Designing a Two-Helix Minibinder for an ATP-Binding Protein of Mycobacterium

How does a small helical protein hold on to a surface that is greasy and charged at once? The target is an ATP-binding protein from Mycobacterium, and the site is built mostly from its helices. Small apolar side chains offer shallow places for a binder to fill, but acids, and a few bases, stand among them. A binder that is only greasy leaves those charges unanswered, and one that is only charged leaves the apolar patches uncovered. The binder here is a minibinder of 71 residues, with two helices joined by an acidic stretch.

Target sequence: MTAVSHSHTPTTSLRRVGLADPLTAAGLRHDLGYWLQRVVTPPISATRYADILCSVNEALANCAEHAYDKQPVPGAITLQATYDADRHTVRVCVADHGAWRPPVSDGDDLRGRGLALMQALADRCTVERHPEGTMICLDYDTSPD
Starting binder sequence: SLESFLESLEEPARRAIVEFVEAAAAEEEEDDDDDDDDDDEEIRRELIRILDILFDLYFIVRVLRRRFRRR

Every structure and every change in binding described here is computed; none has been measured. Each candidate is compared with the parent sequence, the best design so far.

Problem: The first candidate carries E11A in helix 1 of the binder, with F59L and R62E in helix 2. Is it correct to say that it outperforms the parent sequence in predicted binding?

Solution: Incorrect; it is predicted to underperform, and the parent sequence stays. Neither version is placed on the target with confidence, so no contact can explain the drop. The mutations shorten an acid to alanine, replace an aromatic ring with a smaller aliphatic chain, and reverse a charge. Arriving together, they cannot be blamed separately.

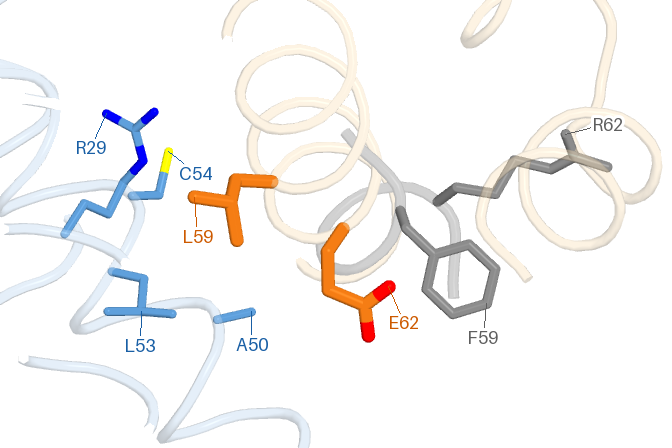
Close-up of F59L and R62E, old side chains gray and new ones orange, with the target's Arg29, Ala50, Leu53 and Cys54 in blue; the old binder is laid onto the new model. Each close-up shows one of several predicted models, with close polar atoms joined by dashes; the text counts only contacts that most of the models share.

Problem: Now take R44F, D56Y and F59V, all in helix 2. Relative to the parent sequence, are they expected to raise or lower binding?

Solution: Lower it, by prediction, so none is carried forward. Again the model gives no dependable placement before or after. Two charged side chains become aromatic while Phe59 loses its ring. Phe59 has now been replaced in two declining candidates, but with company each time, which makes it a suspect and no more.

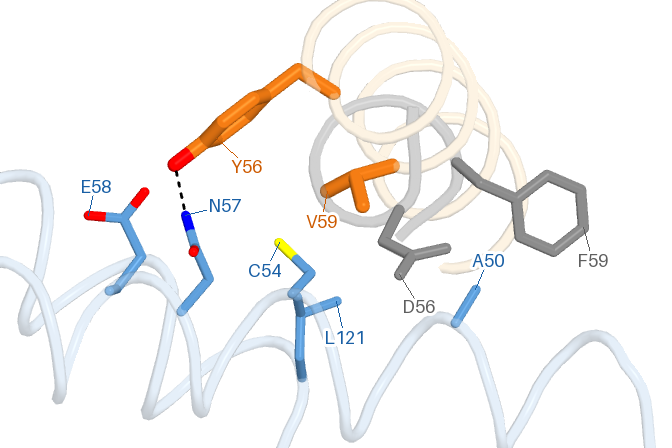
Close-up of F59V and D56Y with the target's Ala50, Cys54, Asn57, Glu58 and Leu121; the old binder is laid onto the new model.

Problem: L47M and L51K also fall in helix 2. Does this pair leave the predicted affinity of the binder intact?

Solution: No, the predicted affinity drops, and the parent sequence is kept. L47M is a mild exchange of one apolar chain for another, whereas L51K puts a positive charge where there was a greasy side chain. The second looks more disruptive on general grounds, but with no confident interface to inspect, that remains a guess.

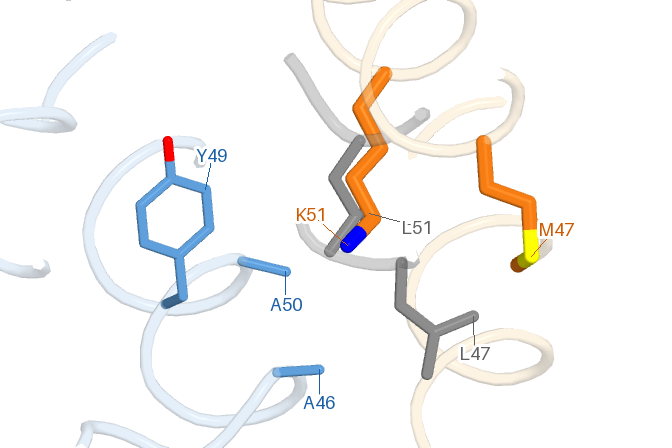
Close-up of L51K and L47M with the target's Ala46, Tyr49 and Ala50.

Problem: The next candidate joins F55L to R66F, both in helix 2. Could these mutations weaken the interaction with the target?

Solution: Unlikely; they are predicted to strengthen it, and both enter the parent sequence. The model now places the interface with confidence. Leu55 rests among the target's Arg29, Leu53, Cys54 and Asn57, and Phe66 lies against the target's Glu65 and Asp69. Perhaps the smaller leucine suits its crowded surroundings better than phenylalanine, but the old contacts are unknown and the two changes are not separated.

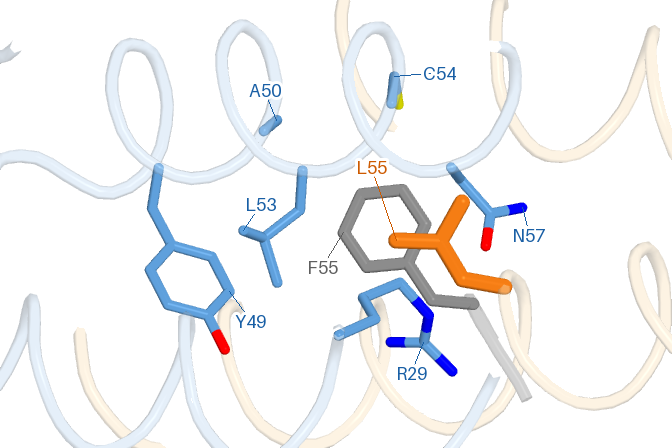
Close-up of F55L with the target's Arg29, Tyr49, Ala50, Leu53, Cys54 and Asn57.

Problem: From that new parent, L47N, R62Y and F66T change three positions along helix 2. Is it correct to say that this variant outperforms the parent sequence?

Solution: Incorrect; the prediction is weaker binding, and the mutations are dropped. In the parent, Leu47 touches the target's Ala46, Arg62 forms salt bridges with Glu58 and Glu65 and a hydrogen bond with Asn62, and Phe66 covers Glu65 and Asp69. The variant has no confident placement at all. A likely contributor is the loss of Arg62's positive charge between two acids, though the other two mutations may share the blame.

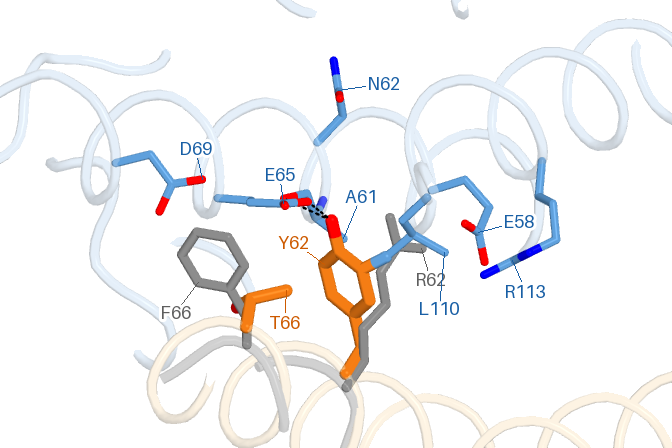
Close-up of R62Y and F66T with the target's Glu58, Ala61, Asn62, Glu65, Asp69, Leu110 and Arg113.

Problem: Consider a single mutation, V21R, in helix 1. Is it expected to raise or lower binding relative to the parent sequence?

Solution: Raise it, by prediction, and Arg21 is carried forward. Val21 only leans on the target's Ala50. Arg21 keeps that contact and adds a salt bridge with the target's Asp51. Because the mutation stands alone, the gain belongs to it, and the new charge pairing is the probable reason. It outweighs some losses near the end of the binder, where Phe66 and Arg70 let go of Asp69.

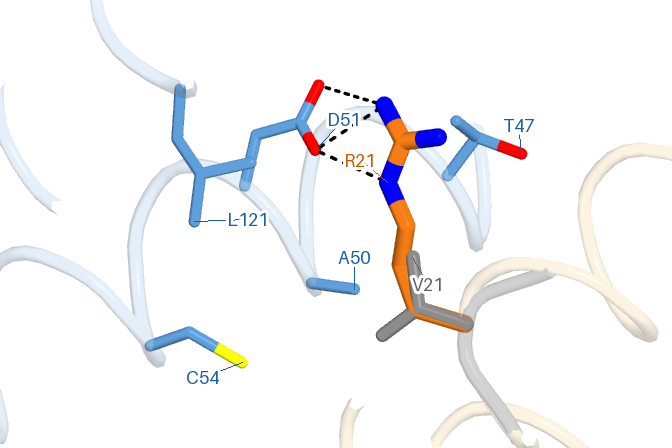
Close-up of V21R with the target's Thr47, Ala50, Asp51, Cys54 and Leu121.

Problem: A24I in helix 1 is combined with I43E and D56T in helix 2. Does the trio leave the predicted affinity intact?

Solution: No, the predicted affinity increases, and all three are kept. Ala24 has only a slight contact with the target's Thr47, while the larger Ile24 reaches Ala46. Residue 43 has no lasting contact with the target in either form. Asp56 gives up a salt bridge with Arg29 and a hydrogen bond to His30, and Thr56 retains just a hydrogen bond to Arg29. The added apolar bulk at 24 may help, but the mutations are not tested apart.

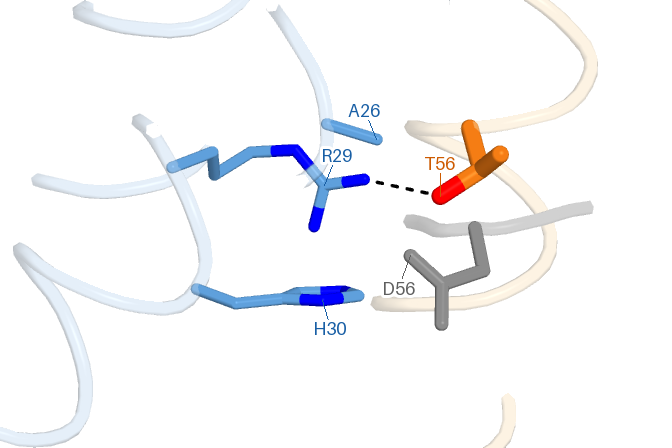
Close-up of D56T with the target's Ala26, Arg29 and His30.

Problem: V18L lies in helix 1, V63M and F66E in helix 2. Could this combination weaken the interaction?

Solution: Unlikely; it is predicted to strengthen it, and it becomes the parent sequence. Leu18 settles against the target's Leu117, which Val18 scarcely reaches. Met63 gives up Pro22, keeps Tyr68 and gains Ala64 and Glu65. Glu66 is the puzzle, since it sits near the target's Glu65, an acid beside an acid. The longer apolar chains at 18 and 63 plausibly compensate, but the set improves as a whole, so this does not show that Glu66 itself helps.

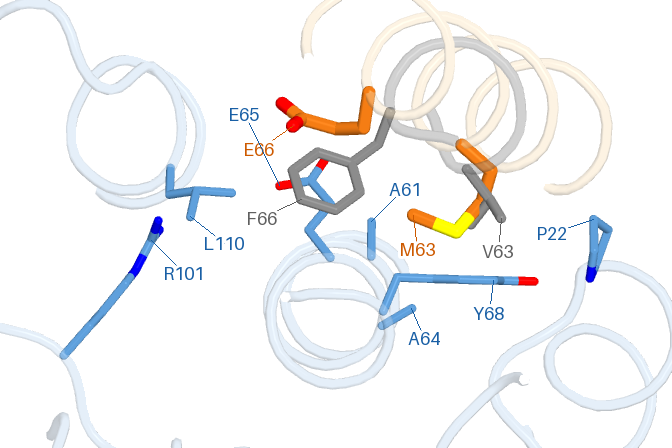
Close-up of F66E and V63M with the target's Pro22, Ala61, Ala64, Glu65, Tyr68, Arg101 and Leu110.

Problem: R14Y and I24L in helix 1 come with L51M in helix 2. Is it correct to say that this candidate outperforms the parent sequence?

Solution: Incorrect; it is predicted to be far worse, and the parent sequence stands. The mutated positions keep much of what they had: Leu24 still meets Ala46, and Met51 still meets Ala50 and Cys54. Tyr14 moves from the target's Leu117 to its Arg113. Elsewhere, Ile17, Leu18 and Glu28 each lose a contact. These modest shifts do not account for so large a fall.

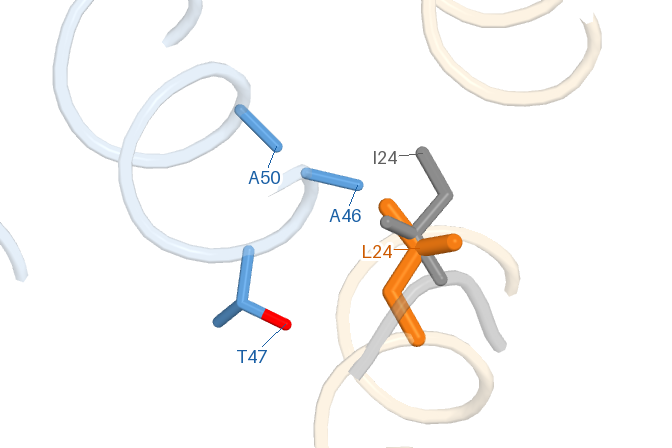
Close-up of I24L with the target's Ala46, Thr47 and Ala50.

Problem: P12I and E22R in helix 1 are paired with R44I in helix 2. Would they be expected to raise or lower binding?

Solution: Raise it, by prediction, and all three are carried forward. The contacts do not say why. Positions 12 and 22 have no lasting contact with the target before or after, and Ile44 touches the target's Ala46 less than Arg44 does. The benefit may lie within the binder itself, for instance in removing a proline from a helix, but that is only an inference.

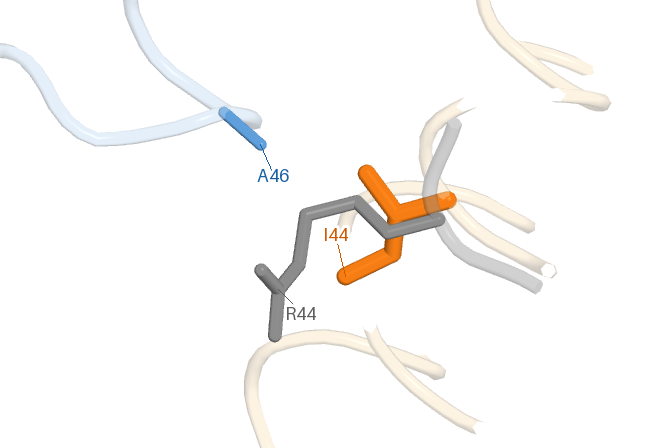
Close-up of R44I with the target's Ala46.

Problem: E7R and A25K both sit in helix 1. Do they leave the predicted affinity intact?

Solution: Yes, it stays about the same, so the parent sequence is unchanged. Residue 7 makes no lasting contact in either form. Lys25 still rests against the target's Thr47, as Ala25 does, which suggests that the longer, charged chain can be accommodated there.

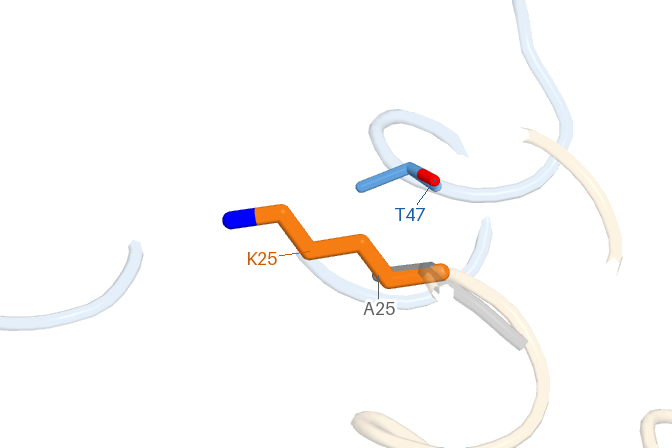
Close-up of A25K with the target's Thr47.

Problem: R70N changes one residue in the loop at the binder's tail. Could it weaken the interaction?

Solution: Unlikely; predicted binding stays similar, and the mutation is not adopted. Both Arg70 and Asn70 only graze the target's Tyr68 and Asp69. A side chain with so little contact probably has little to lose, even when its charge disappears.

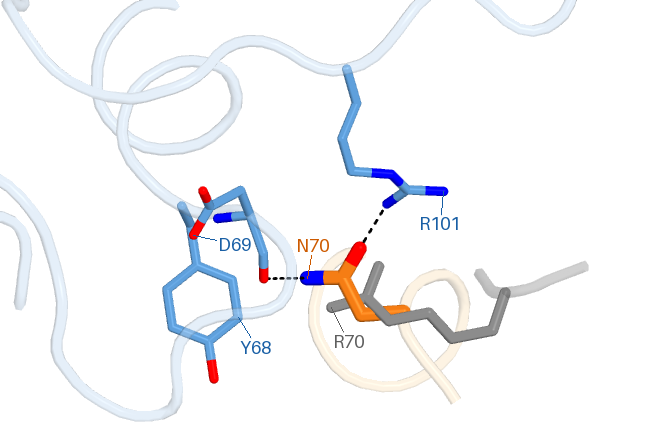
Close-up of R70N with the target's Tyr68, Asp69 and Arg101.

Problem: Suppose A25K and R70N are made together. Is it correct to say that the double variant outperforms the parent sequence?

Solution: Incorrect; it is predicted to be on par, and the parent sequence remains. Lys25 again lies against Thr47. Asn70 this time forms a hydrogen bond with the target's Asp69, yet the prediction barely moves. One polar contact at the edge of an interface may simply add little.

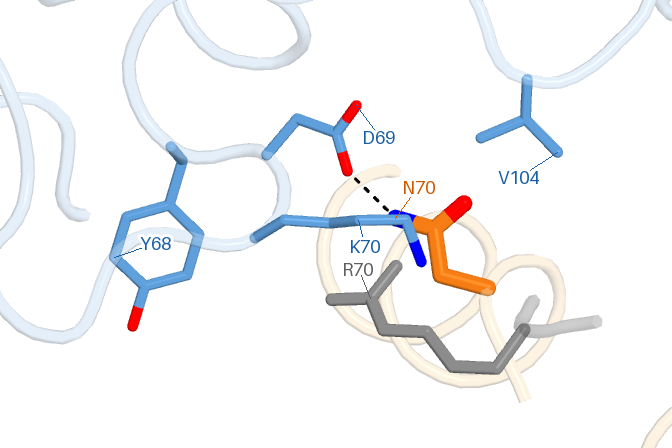
Close-up of R70N with the target's Tyr68, Asp69, Lys70 and Val104.

Problem: R14M in helix 1 is joined by F68N near the end of helix 2. Would the pair raise or lower binding?

Solution: Neither, by prediction; binding is about the same and nothing is carried forward. Met14 gains an apolar contact with the target's Leu117 where Arg14 has no lasting one. Residue 68 stays clear of the target in both forms. The new contact at 14 brings no visible net benefit.

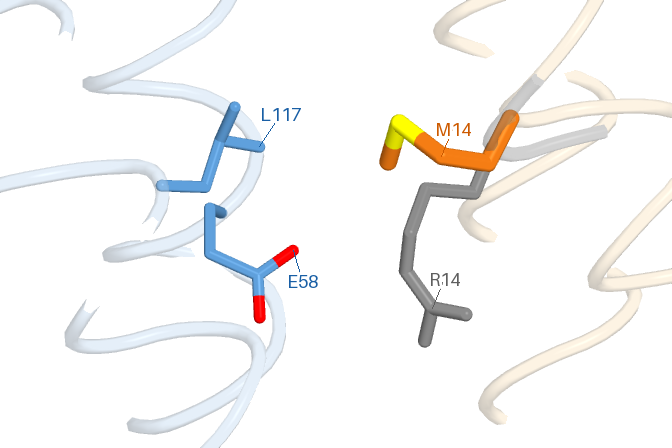
Close-up of R14M with the target's Glu58 and Leu117.

Problem: I44R, I48M and E66Y all fall in helix 2. Does this candidate leave the predicted affinity intact?

Solution: No, the predicted affinity drops sharply, and the parent sequence is retained. Arg44 loses the faint touch on Ala46, and Met48 still covers the target's Tyr49. Tyr66 removes an acid from beside the target's Glu65 and Asp69 and lies against both, which might look like an improvement. The contacts therefore leave the size of the fall unexplained, and no single mutation can be singled out.

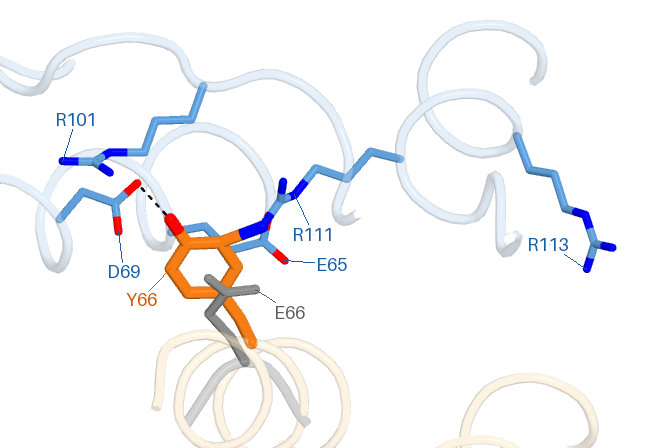
Close-up of E66Y with the target's Glu65, Asp69, Arg101, Arg111 and Arg113.

Problem: R21K in helix 1 and D52N in helix 2 are both conservative in size. Could they weaken the interaction?

Solution: Unlikely; predicted binding stays about the same, and the parent sequence is kept. Lys21 preserves the salt bridge with the target's Asp51, as its positive charge would suggest. Asn52 gives up Asp52's salt bridge with Arg29 and its hydrogen bond to His30, but it still hydrogen-bonds to Arg29 and lies against His30.

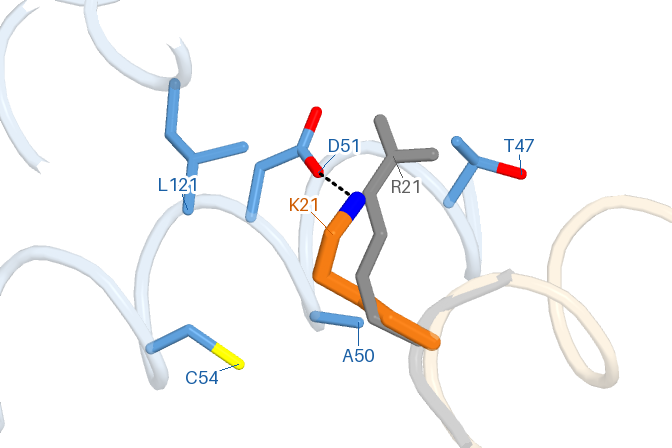
Close-up of R21K with the target's Thr47, Ala50, Asp51, Cys54 and Leu121.

Problem: I44L and R62L put leucine at two positions of helix 2. Is it correct to say that this variant outperforms the parent sequence?

Solution: Incorrect; it is predicted to underperform, and the parent sequence stays. Leu44 makes a fuller contact with Ala46 than Ile44 does. Arg62, however, gives up salt bridges with the target's Glu58 and Glu65 and a hydrogen bond with Asn62, and Leu62 has only faint contacts in return. Losing that charge pairing is the likelier cause, although the mutations are not separated.

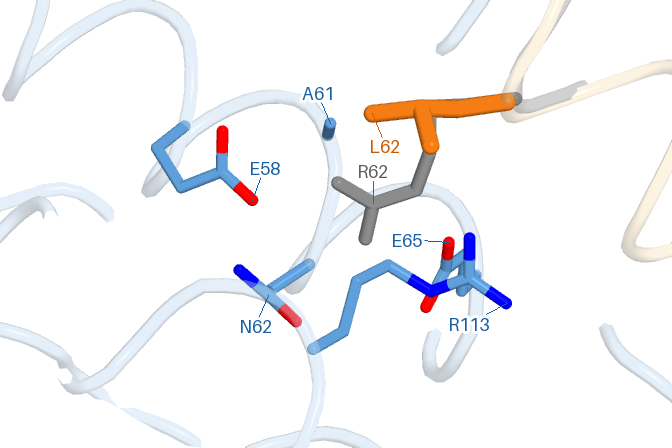
Close-up of R62L with the target's Glu58, Ala61, Asn62, Glu65 and Arg113.

Problem: I48V and L51P are both in helix 2. Are they expected to raise or lower binding?

Solution: Lower it, by prediction, so neither is kept. Val48 loses Ile48's contact with the target's Tyr49, and Pro51 loses Leu51's contacts with Ala50 and Cys54. Proline fits poorly in the middle of a helix, so L51P may disturb more than its own position; the backbone hydrogen bond from neighboring Asp52 to the target's Arg29 also disappears.

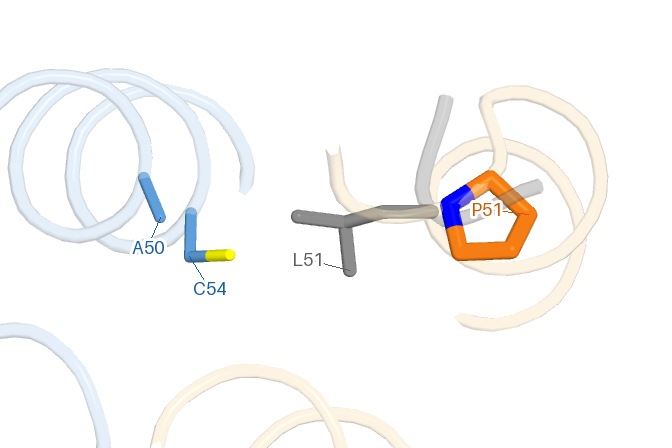
Close-up of L51P with the target's Ala50 and Cys54.

Problem: R21Y and I24V in helix 1 are combined with Y58R in helix 2. Does the predicted affinity survive intact?

Solution: No, it drops, and the parent sequence stands. Tyr21 gives up the salt bridge with Asp51 for hydrogen bonds to that residue and contacts with Thr47 and Ala50. Val24 still meets Ala46, and Arg58 gains a salt bridge with the target's Glu58. Ala25 and Glu28 lose contacts nearby. Losing the positive charge at 21 may matter, but the mixture does not prove it.

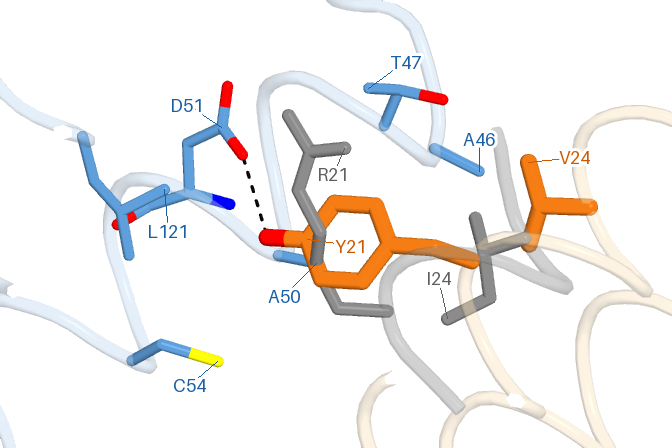
Close-up of R21Y and I24V with the target's Ala46, Thr47, Ala50, Asp51, Cys54 and Leu121.

The best design overall is the one that took up P12I, E22R and R44I on top of the earlier accepted mutations. It is predicted to bind far better than the starting sequence, with a confidently modelled interface.

Final binder sequence: SLESFLESLEEIARRAILEFRRAIAAEEEEDDDDDDDDDDEEEIRELIRILDILLTLYFIVRMLRERFRRR

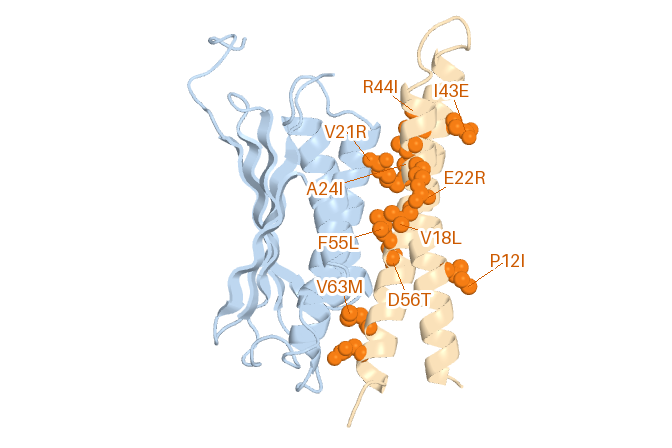
The whole final complex, target pale blue and binder pale orange, with the side chains that differ from the start shown as orange spheres.

What, then, does this target want from a binder? The predictions favor apolar side chains along the faces of both helices that meet the target's small residues. In helix 1, Ile17, Leu18 and Ile24 cover Cys54, Leu117 and Ala46. In helix 2, Ile48 covers Tyr49, Leu51 covers Ala50 and Cys54, Leu55 sits among Arg29, Leu53, Cys54 and Asn57, and Phe59 fills a hollow lined by Pro22, Ala25, Leu60, Ala61 and Ala64. Every replacement tried at 48, 51 and 59 belongs to a candidate that declines, though always alongside other mutations.

Between these apolar contacts, the predictions favor charge where it meets its opposite. A positive side chain at 21 answers the target's Asp51; arginine there has the clearest support, because V21R is tested alone, and lysine appears tolerated. Arg62 answers Glu58 and Glu65, and glutamate, tyrosine and leucine at that position all appear in weaker candidates. At 52, an acid pairs with Arg29, but asparagine seems to serve about as well.

The edges are more forgiving. Lysine at 25 and asparagine at 70 change little. Position 66 gives no simple rule: phenylalanine and then glutamate arrive in improving sets, while threonine and tyrosine arrive in declining ones.

The predictions therefore advise against giving up the positive charge at 62, placing proline inside helix 2, or putting a charge at 51 in place of its apolar side chain. They also advise against judging a mutation by its contacts alone, since some of the largest predicted changes here have no clear explanation in the interface.